The target was the biotin carboxyl carrier protein of acetyl-CoA carboxylase from Actinomycetes.

Target sequence: MSDVRCPLPGIFHTRPGPGKEPFVLCGDRIEAGAAIGIVEVMKQFTEIRSDVSGTVVSINVADGGTVLPGAVLIVVEED

Starting antibody Fv, with the heavy and light chains each numbered sequentially: VH: QVQLQQSGAELVKPGASVKISCKASGVSFTKFRFNWVKQRPGKGLEWIGQINAGSGRTNYNGKFKGKATLTADKSSSTAYMQLSSLSSEDSAVYFCARFDLERIGPAMDYWGQGTSVTVSS VL: DIQMTQTTSSLSASLGDRVTISCRASQDIYNNLNWYQQKPDGTVKLLIYYADKLQSGVPSRFSGSGSGTDYSLTISNLEQEDIATYFCQQYNSLPWTFGGGTKLEIK

Computed backbone of the complex, before any changes:
Amino acid sequence: MSDVRCPLPGIFHTRPGPGKEPFVLCGDRIEAGAAIGIVEVMKQFTEIRSDVSGTVVSINVADGGTVLPGAVLIVVEED
Amino acid sequence: QVQLQQSGAELVKPGASVKISCKASGVSFTKFRFNWVKQRPGKGLEWIGQINAGSGRTNYNGKFKGKATLTADKSSSTAYMQLSSLSSEDSAVYFCARFDLERIGPAMDYWGQGTSVTVSS
Amino acid sequence: DIQMTQTTSSLSASLGDRVTISCRASQDIYNNLNWYQQKPDGTVKLLIYYADKLQSGVPSRFSGSGSGTDYSLTISNLEQEDIATYFCQQYNSLPWTFGGGTKLEIK
């Protein structure tokens, strides 16, 4: 089990934009480097990427939720 | 409109296998994940697993790993669940449900009518 | 596994009443919670998704609320057709799990 942690404080967005599908959901297979969300800091948007490959087994942040550096965003069961 | 039509009731002997079908009609079968849910009489609901109809990728509840096998046939827009080594604990109603990803909170927005499986000696 | 608890397994109410059905998760599920209705004939329908979003075609007398570990389904102005069992379900973590259900009867 590996945690993917937020590097920045801000508002977390689960989708790349309105009306679009989420970056990841529980049950998805992802590759290292895949975008998993966006952190908004003062209207600047930073894409957050997984550093591991595997199955997303939990989501630890709400869409629009406030995050701090080090917050666990998703948990991945590595291959 | 979207419909999930499941195969009919099954009466089977212990130790046998059964394969339940779930035919989707309406829209693009390969864009959805199909979940399977067990309900024993007077009991709640248990999630068995899901299959991505496009990729064939599966996720199983560990409790059902080795019991259930999920497959999908793109050409017939049909998802299948095979239950193996049946015992009395497998007697239940089994639902398939479409998992829609295109909303802020994905959900099982369409459910089949359920398939009753009865295991008797 | 995340345990979903609906402490009230059975509930009786009168037509026109307002009832609230509770659901508690064993850990934070970050609003990744749905509510389902199962009618006496066994048919299952989605009512609420993402904790508080009303599914298309569901009457507005149904509403969802909550966050963190504590969630609720509220049914206002109960109607005869609301006789059913109501289940919460989390999709935050595998395996996905359901609450034990709350059976609603109209007295």
């Amino acid at each position: 089990m590996s945690d993917v942690r937020c590097p920045l404080p801000g508002i977390f967005h689960t989708r790349p934009g309105p009306g679009k599908e989420p970056f990841v959901l529980c049950g998805d297979r992802i590759e290292a480097g895949a975008a998993i969300g966006i952190v908004e800091v003062m209207k600047q948007f930073t894409e957050i990427r997984s550093d591991v490959s595997g199955t997303v087994v939990s989501i630890n942040v709400a869409d629009g939720g406030t995050v701090l550096p080090g917050a666990v965003l998703i948990v991945v069961e590595e291959d | 409109q979207v419909q999930l039509q499941q195969s009919g009731a099954e009466l089977v002997k212990p130790g046998a296998s059964v394969k339940i079908s779930c035919k989707a009609s309406g829209v693009s079968f390969t864009k959805f994940r199909f979940n399977w849910v067990k309900q024993r009489p007077g009991k709640g609901l248990e999630w068995i697993g899901q299959i991505n109809a496009g990729s064939g990728r599966t996720n199983y509840n560990g409790k059902f790993k080795g019991k259930a096998t999920l497959t999908a046939d793109k050409s017939s827009s049909t998802a299948y669940m095979q239950l193996s080594s049946l015992s009395s604990e497998d007697s239940a109603v089994y639902f398939c449900a479409r998992f829609d990803l295109e909303r802020i909170g994905p959900a099982m927005d369409y459910w089949g009518q359920g398939t009753s499986v009865t295991v008797s000696s | 596994d995340i345990q979903m608890t609906q402490t009230t397994s059975s509930l009786s109410a009168s037509l026109g009443d307002r009832v609230t059905i509770s659901c508690r998760a064993s850990q934070d599920i970050y609003n990744n919670l749905n509510w389902y209705q199962q009618k006496p004939d066994g048919t299952v329908k989605l009512l609420i998704y993402y904790a508080d979003k009303l599914q298309s075609g569901v009457p507005s007398r149904f509403s969802g609320s909550g966050s963190g570990t504590d969630y609720s389904l509220t049914i206002s102005n109960l109607e005869q057709e609301d006789i059913a069992t109501y289940f919460c379900q989390q999709y935050n973590s595998l395996p996905w799990t359901f609450g034990g259900g709350t059976k609603l009867e109209i007295k």

Every structure and every change in binding described here was predicted, and none was measured.

The first mutant combined heavy I104N with light N32L/N92L, and it was computed to be strongly unfavorable. In the starting design, the backbone of heavy Ile104, in CDR-H3, hydrogen-bonded to target Arg15. Light Asn32, in CDR-L1, only grazed target Ile59, while light Asn92, in CDR-L3, hydrogen-bonded to the backbone of that same isoleucine. The mutant could not be placed reliably on the target, so there were no new contacts to inspect. Putting leucines beside a backbone that needs polar partners may have been costly, but any of the three substitutions could have been responsible. The starting design remained the running best.

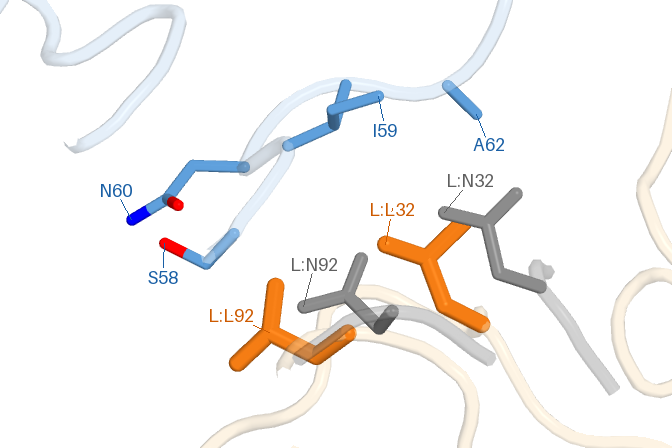
Light N92L and N32L are shown near target Ser58, Ile59, Asn60 and Ala62, with old side chains in gray, new ones in orange and target residues in blue. Here and below, any dashes link polar atoms that lie close in one sampled model; some don't hold up in repeat predictions, and the text doesn't count them.

Next came heavy R57L/F99L with light S93V, also computed to be strongly unfavorable. Heavy Arg57, in CDR-H2, had hydrogen-bonded to target Thr55 and the backbone of Gly27, and had rested against Arg29. Heavy Phe99 had lain against target Leu25, and light Ser93 against target Ser58. The mutant gave up two polar side chains and an aromatic ring at once, and no dependable pose emerged to show which loss mattered.

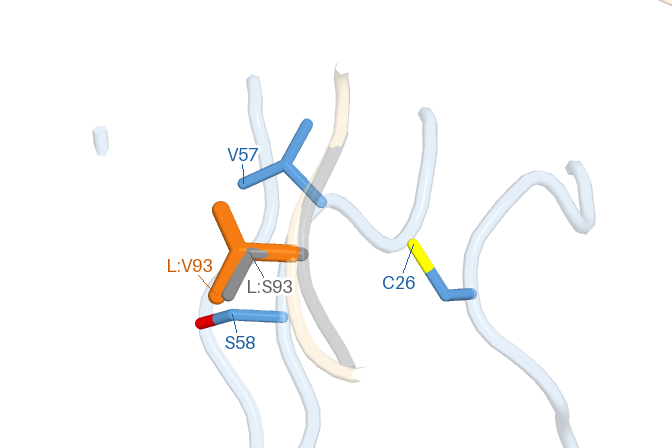
Light S93V is shown near target Cys26, Val57 and Ser58, with the mutant laid onto the earlier design's pose.

Light Y30F, on its own, was computed to be about neutral. Tyr30, in CDR-L1, had covered target Ile59 and the loop that follows it, Asn60, Val61 and Ala62. Phenylalanine kept the loop contacts and let go of Ile59. Elsewhere, heavy Arg57 lost its bond to the target Gly27 backbone and came close to the like charge of target Arg29. The ring therefore seemed to do the useful work at position 30, with the hydroxyl dispensable. With no clear gain, the substitution was not kept.

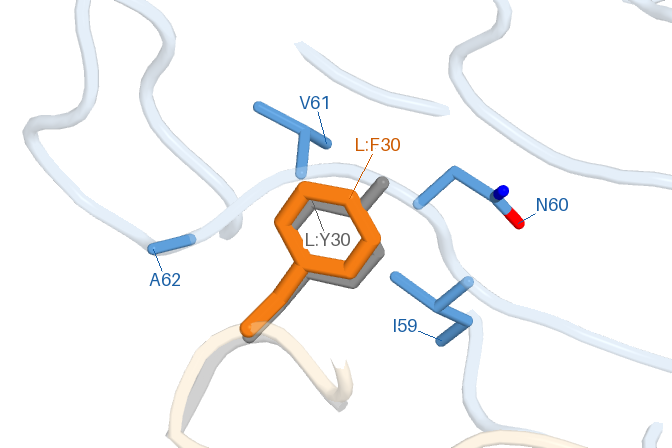
Light Y30F is shown beside target Ile59, Asn60, Val61 and Ala62.

For light L94Y, the computed effect was strongly unfavorable. Leu94, in CDR-L3, had done two jobs: its side chain nestled against target Cys26, and its backbone hydrogen-bonded to the backbone of Val57, in a target strand. Tyrosine left the binding mode uncertain. A plausible reading is that the long, rigid ring did not fit where leucine had, and that a poor fit here also disturbed the backbone pairing.

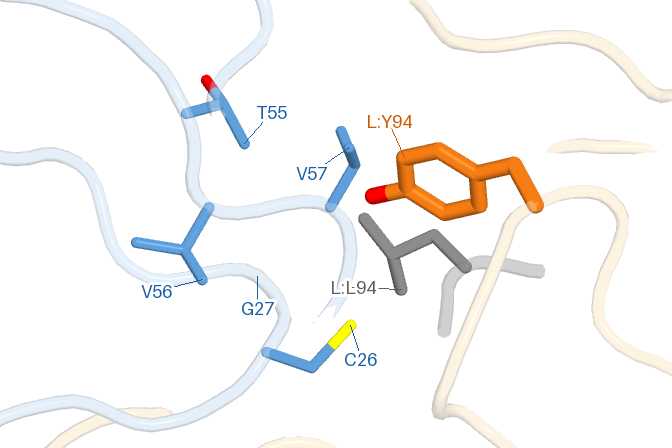
Light L94Y is shown with target Cys26, Gly27, Thr55, Val56 and Val57.

Light Y30D was computed to be strongly unfavorable as well, and the antibody no longer settled into a credible pose. Where phenylalanine had preserved the ring lying across target Asn60, Val61 and Ala62, aspartate replaced it with a short, charged group. That probably sacrificed the packing, and it may also have brought a negative charge too near target Asp63.

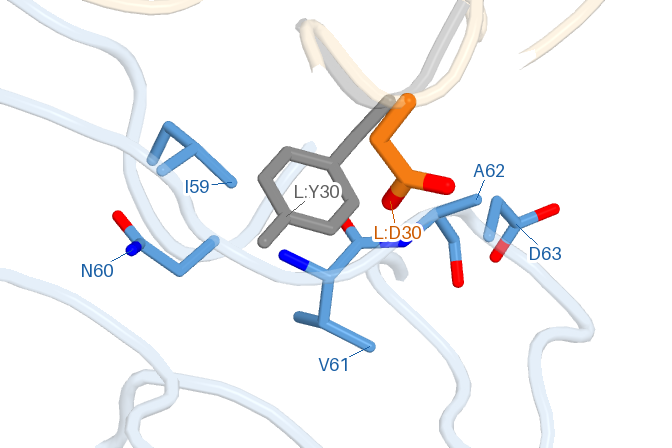
Light Y30D is shown with target Ile59 through Asp63, the mutant laid onto the earlier design's pose.

The pairing of heavy R103Y with light Y30W was computed to be highly unfavorable. Heavy Arg103, in CDR-H3, had used its backbone to hydrogen-bond to target Arg15, and light Tyr30 had supplied the ring over the target loop. The new complex was too uncertain to read. Tryptophan may have been too large for that site, or the loss of arginine may have reshaped CDR-H3, and this mutant could not separate the two.

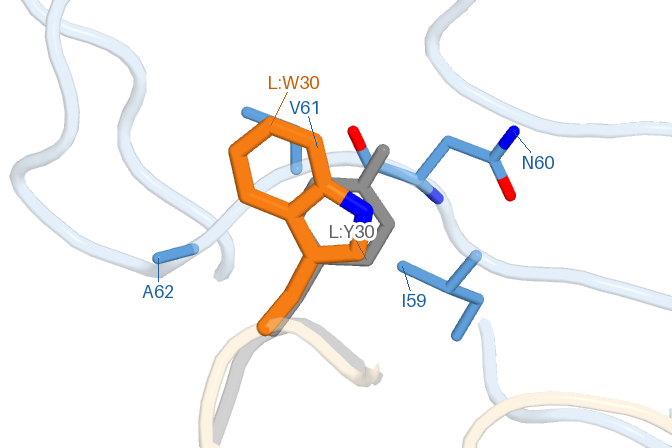
Light Y30W is shown beside target Ile59, Asn60, Val61 and Ala62.

Heavy Q50N with light Y91S was computed to make essentially no difference. Heavy Gln50, in CDR-H2, had only brushed target Gly27, and the shorter asparagine made no lasting contact. Light position 91, in CDR-L3, stayed at the very edge of target Cys26 as either tyrosine or serine. The backbone bond from heavy Ile104 to target Arg15 also disappeared, without evident cost overall. These two positions appeared peripheral to the interface, and the running best was unchanged.

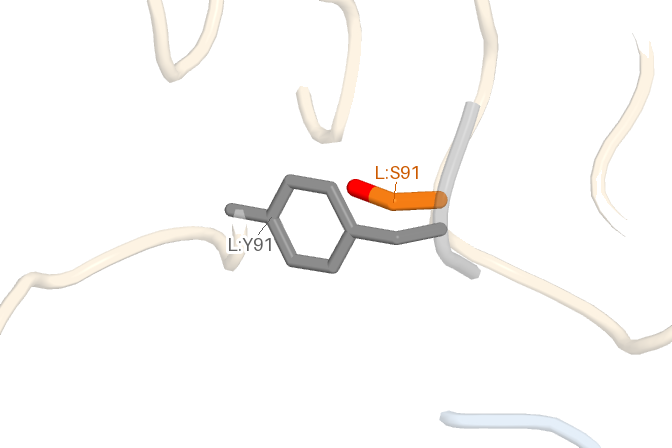
Light Y91S is shown with no target residue close enough to be drawn.

When heavy L101W was joined to light L94K, the result was computed to be strongly unfavorable. Heavy Leu101, in CDR-H3, had made a nonpolar contact with target Leu25, and light Leu94 had sat against target Cys26. No trustworthy pose remained. Tryptophan could have crowded the first site, and lysine would have brought a charge into the second. Given the tyrosine result, position 94 was a reasonable suspect, though neither substitution was tested alone.

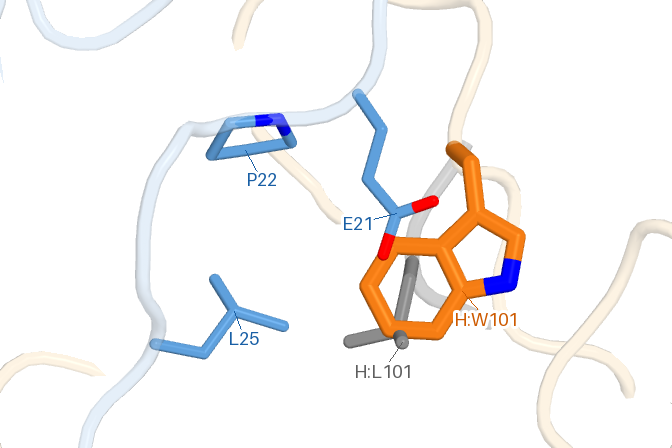
Heavy L101W is shown near target Glu21, Pro22 and Leu25.

Heavy R57L/P106V was computed to be unfavorable, plainly though less severely. Leucine could not reproduce the side-chain hydrogen bonds of Arg57 to target Gly27 and Thr55. Pro106 had touched target Leu25, and because proline restricts the backbone, it may also have helped hold CDR-H3 in shape. The mutant's placement was again doubtful, so the penalty could not be assigned to either substitution.

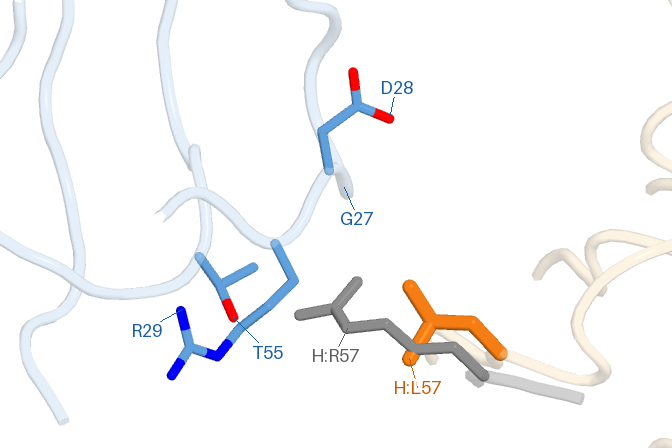
Heavy R57L is shown with target Gly27, Asp28, Arg29 and Thr55.

Light L94N, a single substitution, was computed to be strongly unfavorable and gave no well-defined complex. Asparagine is close to leucine in size, so bulk alone could not explain the sensitivity of this position. Taken with tyrosine and lysine, it suggested that the spot beside target Cys26 needed a side chain both nonpolar and moderate in size, to support the pairing with the target Val57 backbone.

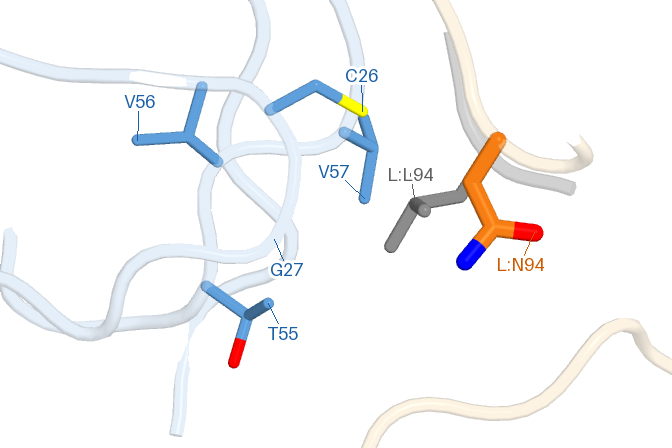
Light L94N is shown with target Cys26, Gly27, Thr55, Val56 and Val57.

Heavy I104D together with light S93W proved strongly unfavorable in the computation. Heavy Ile104 had been bonded through its backbone to target Arg15, and light Ser93 had fitted against target Ser58. An aspartate might seem a natural partner for that arginine, but no convincing pose was found to support such a pairing. Tryptophan, meanwhile, put great bulk between light residues 92 and 94, both bonded to the target backbone. Either could have done the damage.

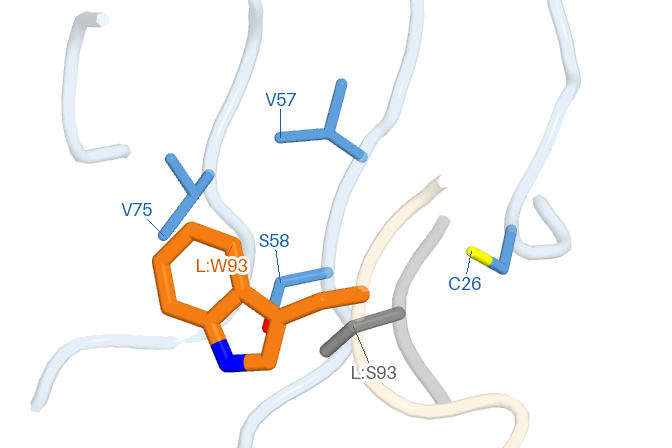
Light S93W is shown near target Cys26, Val57, Ser58 and Val75.

The more conservative light S93T was computed to be roughly neutral. Threonine kept serine's contact with target Ser58 and added a hydrogen bond to it. Heavy Ile104 also gained contact with target Arg15, while heavy Arg57 drew near the positive charge of target Arg29. Position 93 evidently had room for a slightly larger hydroxyl side chain, but an extra hydrogen bond did not amount to better predicted binding, and serine stayed.

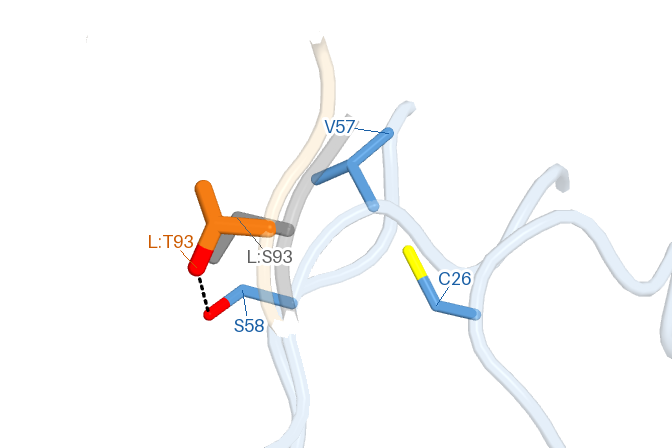
Light S93T is shown beside target Cys26, Val57 and Ser58.

With light N32M, the computed change was negligible. Asparagine had scarcely reached target Ile59, whereas methionine, longer and more flexible, lay against it. That is a chemically sensible match, yet the added nonpolar contact brought no clear benefit. The starting design was still the running best.

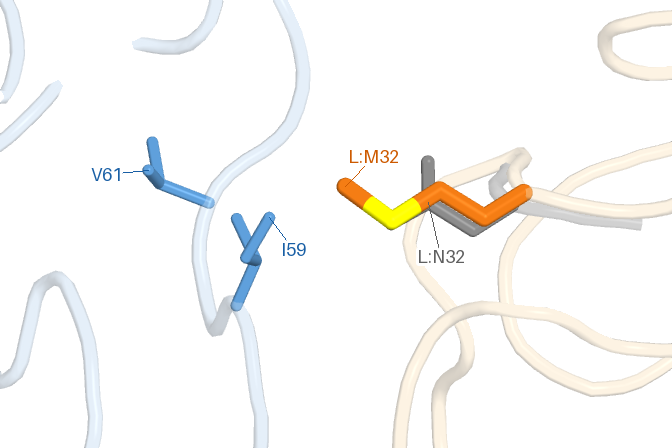
Light N32M is shown near target Ile59 and Val61.

Light N92L, now by itself, was computed to be strongly unfavorable. Asn92 had paired backbone to backbone with target Ile59 and had also offered its side chain to that residue's backbone. Leucine has no polar group to offer, and the mutant could not be positioned with any assurance. This substitution was thus sufficient to account for the first mutant's outcome, which left the other two substitutions in that mutant unjudged.

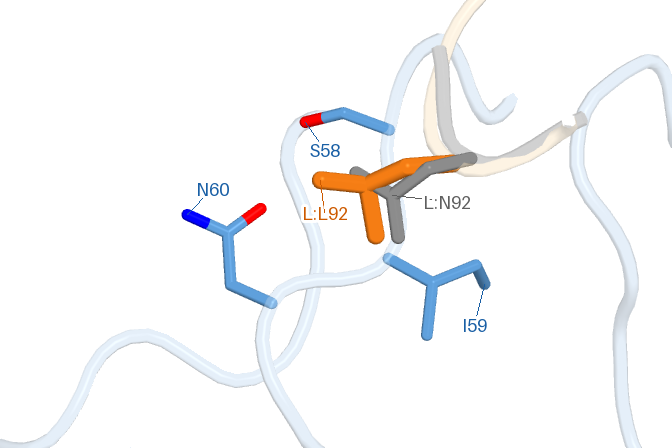
Light N92L is shown with target Ser58, Ile59 and Asn60, the mutant laid onto the earlier design's pose.

At the same position, light N92S was computed to be strongly favorable. Serine kept the backbone pairing with target Ile59 and, like asparagine, hydrogen-bonded to that backbone through its side chain. Since the contacts were of the same kinds, they did not by themselves explain the gain. One inference fits all three residues tried here: the site needed a hydrogen-bonding side chain, and a smaller one may have let CDR-L3 sit more comfortably against the strand. This mutant became the running best.

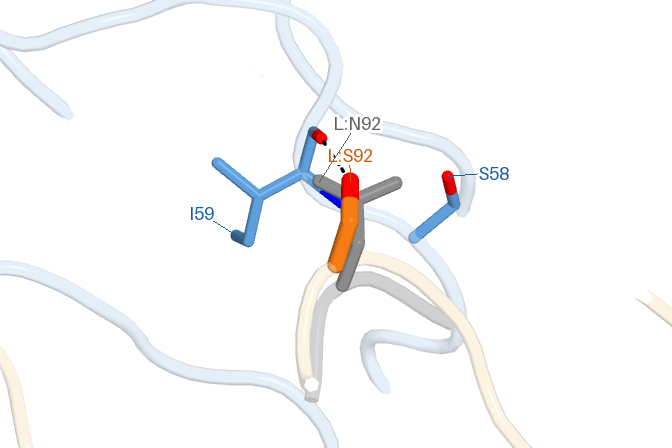
Light N92S is shown beside target Ser58 and Ile59.

On that background, light Y30F/N32Q was computed to be favorable. Phe30 covered target Asn60, Val61 and Ala62, just as the tyrosine did. Gln32 reached farther than asparagine, resting on target Ile59 and hydrogen-bonding to its backbone. In the heavy chain, the backbone bond to target Arg15 passed from Ile104 to Glu102. Because Y30F and the purely nonpolar N32M had each been neutral earlier, glutamine's new hydrogen bond was an attractive explanation, although N32Q was never isolated. Both substitutions joined Ser92 in the running best.

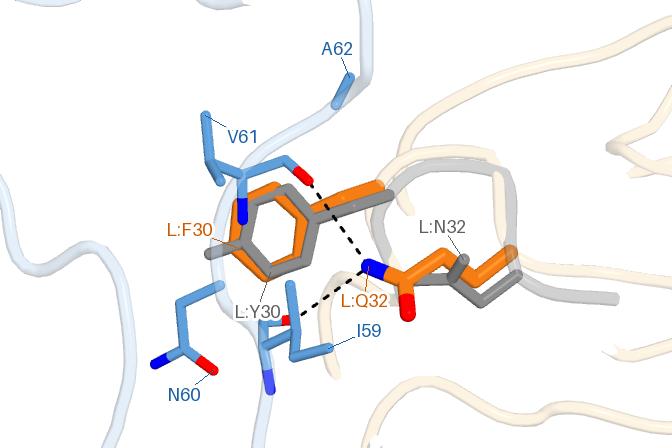
Light Y30F and N32Q are shown with target Ile59, Asn60, Val61 and Ala62.

Heavy R57L/L101T with light W96F was then computed to be favorable. Heavy Arg57 had been bonded to the target Gly27 backbone and pressed against Arg29, and leucine only skimmed those residues. Heavy Leu101 had by now been touching target Glu21 and Leu25, with a backbone bond to Arg15, and threonine kept only the Leu25 contact. Light position 96, in CDR-L3, stayed against target Cys26 with its smaller ring. Elsewhere, heavy Ile104 settled against target Arg15 and Asp63, heavy Glu102 lost its bond to Arg15, and light Ser93 exchanged a bond to the target Val57 backbone for one to Ser58.

With so many contacts lost, the gain had no simple explanation. Removing a positive charge from beside target Arg29 may have helped, but R57L had also appeared in two unfavorable mutants, so no single substitution could take the credit. It did show that Arg57 was dispensable in this setting. All three substitutions were kept.

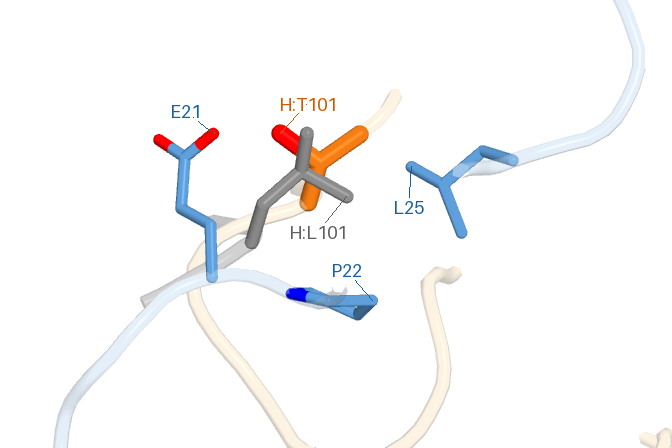
Heavy L101T is shown near target Glu21, Pro22 and Leu25.

That mutant was the best overall, carrying heavy R57L/L101T and light Y30F/N32Q/N92S/W96F. Its interface was modelled with confidence, and its predicted binding was far better than that of the starting design.

Final sequence: VH: QVQLQQSGAELVKPGASVKISCKASGVSFTKFRFNWVKQRPGKGLEWIGQINAGSGLTNYNGKFKGKATLTADKSSSTAYMQLSSLSSEDSAVYFCARFDTERIGPAMDYWGQGTSVTVSS VL: DIQMTQTTSSLSASLGDRVTISCRASQDIFNQLNWYQQKPDGTVKLLIYYADKLQSGVPSRFSGSGSGTDYSLTISNLEQEDIATYFCQQYSSLPFTFGGGTKLEIK

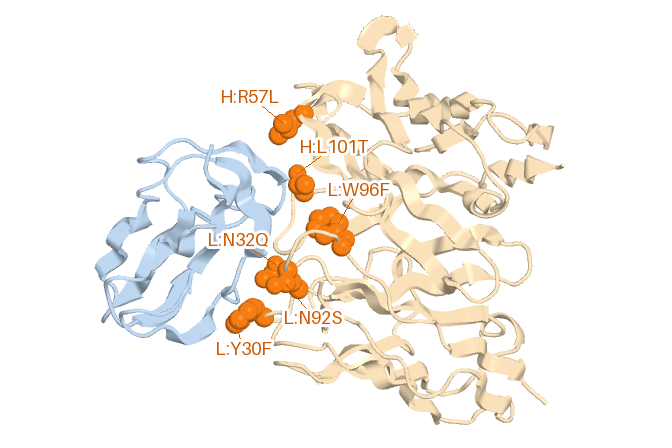
The whole final complex is shown with the target in pale blue, the binder in pale orange and the side chains that differ from the start as orange spheres.

So what did this target want from a binder? Above all, the predictions favored a light chain fitted to the target strand from Val57 to Ile59, with backbone hydrogen bonds from positions 92 and 94. They favored a small polar serine at light 92, serine or threonine at 93 beside target Ser58, and leucine at 94 against target Cys26, which the aromatic ring at light 96 also touched. Light 30 suited phenylalanine or tyrosine over the target loop from Asn60 to Ala62, and glutamine at light 32, reaching the target Ile59 backbone, was part of a favorable pair.

Around that core, the final model retained the salt bridge from heavy Arg33 to target Asp28 and the bond from light Tyr50 to the target Asp63 backbone, neither of which was tested by substitution. Heavy Thr101 and Pro106 covered target Leu25, and heavy Ile104 met target Arg15 and Asp63.

The predictions argued against leucine at light 92, tyrosine or asparagine at light 94, and aspartate at light 30. Lysine at light 94 and tryptophan at light 30, light 93 or heavy 101 appeared only in unfavorable combinations, so they remained suspect. On the whole, the predictions favored modestly sized side chains that preserved the hydrogen bonds to the target's backbone.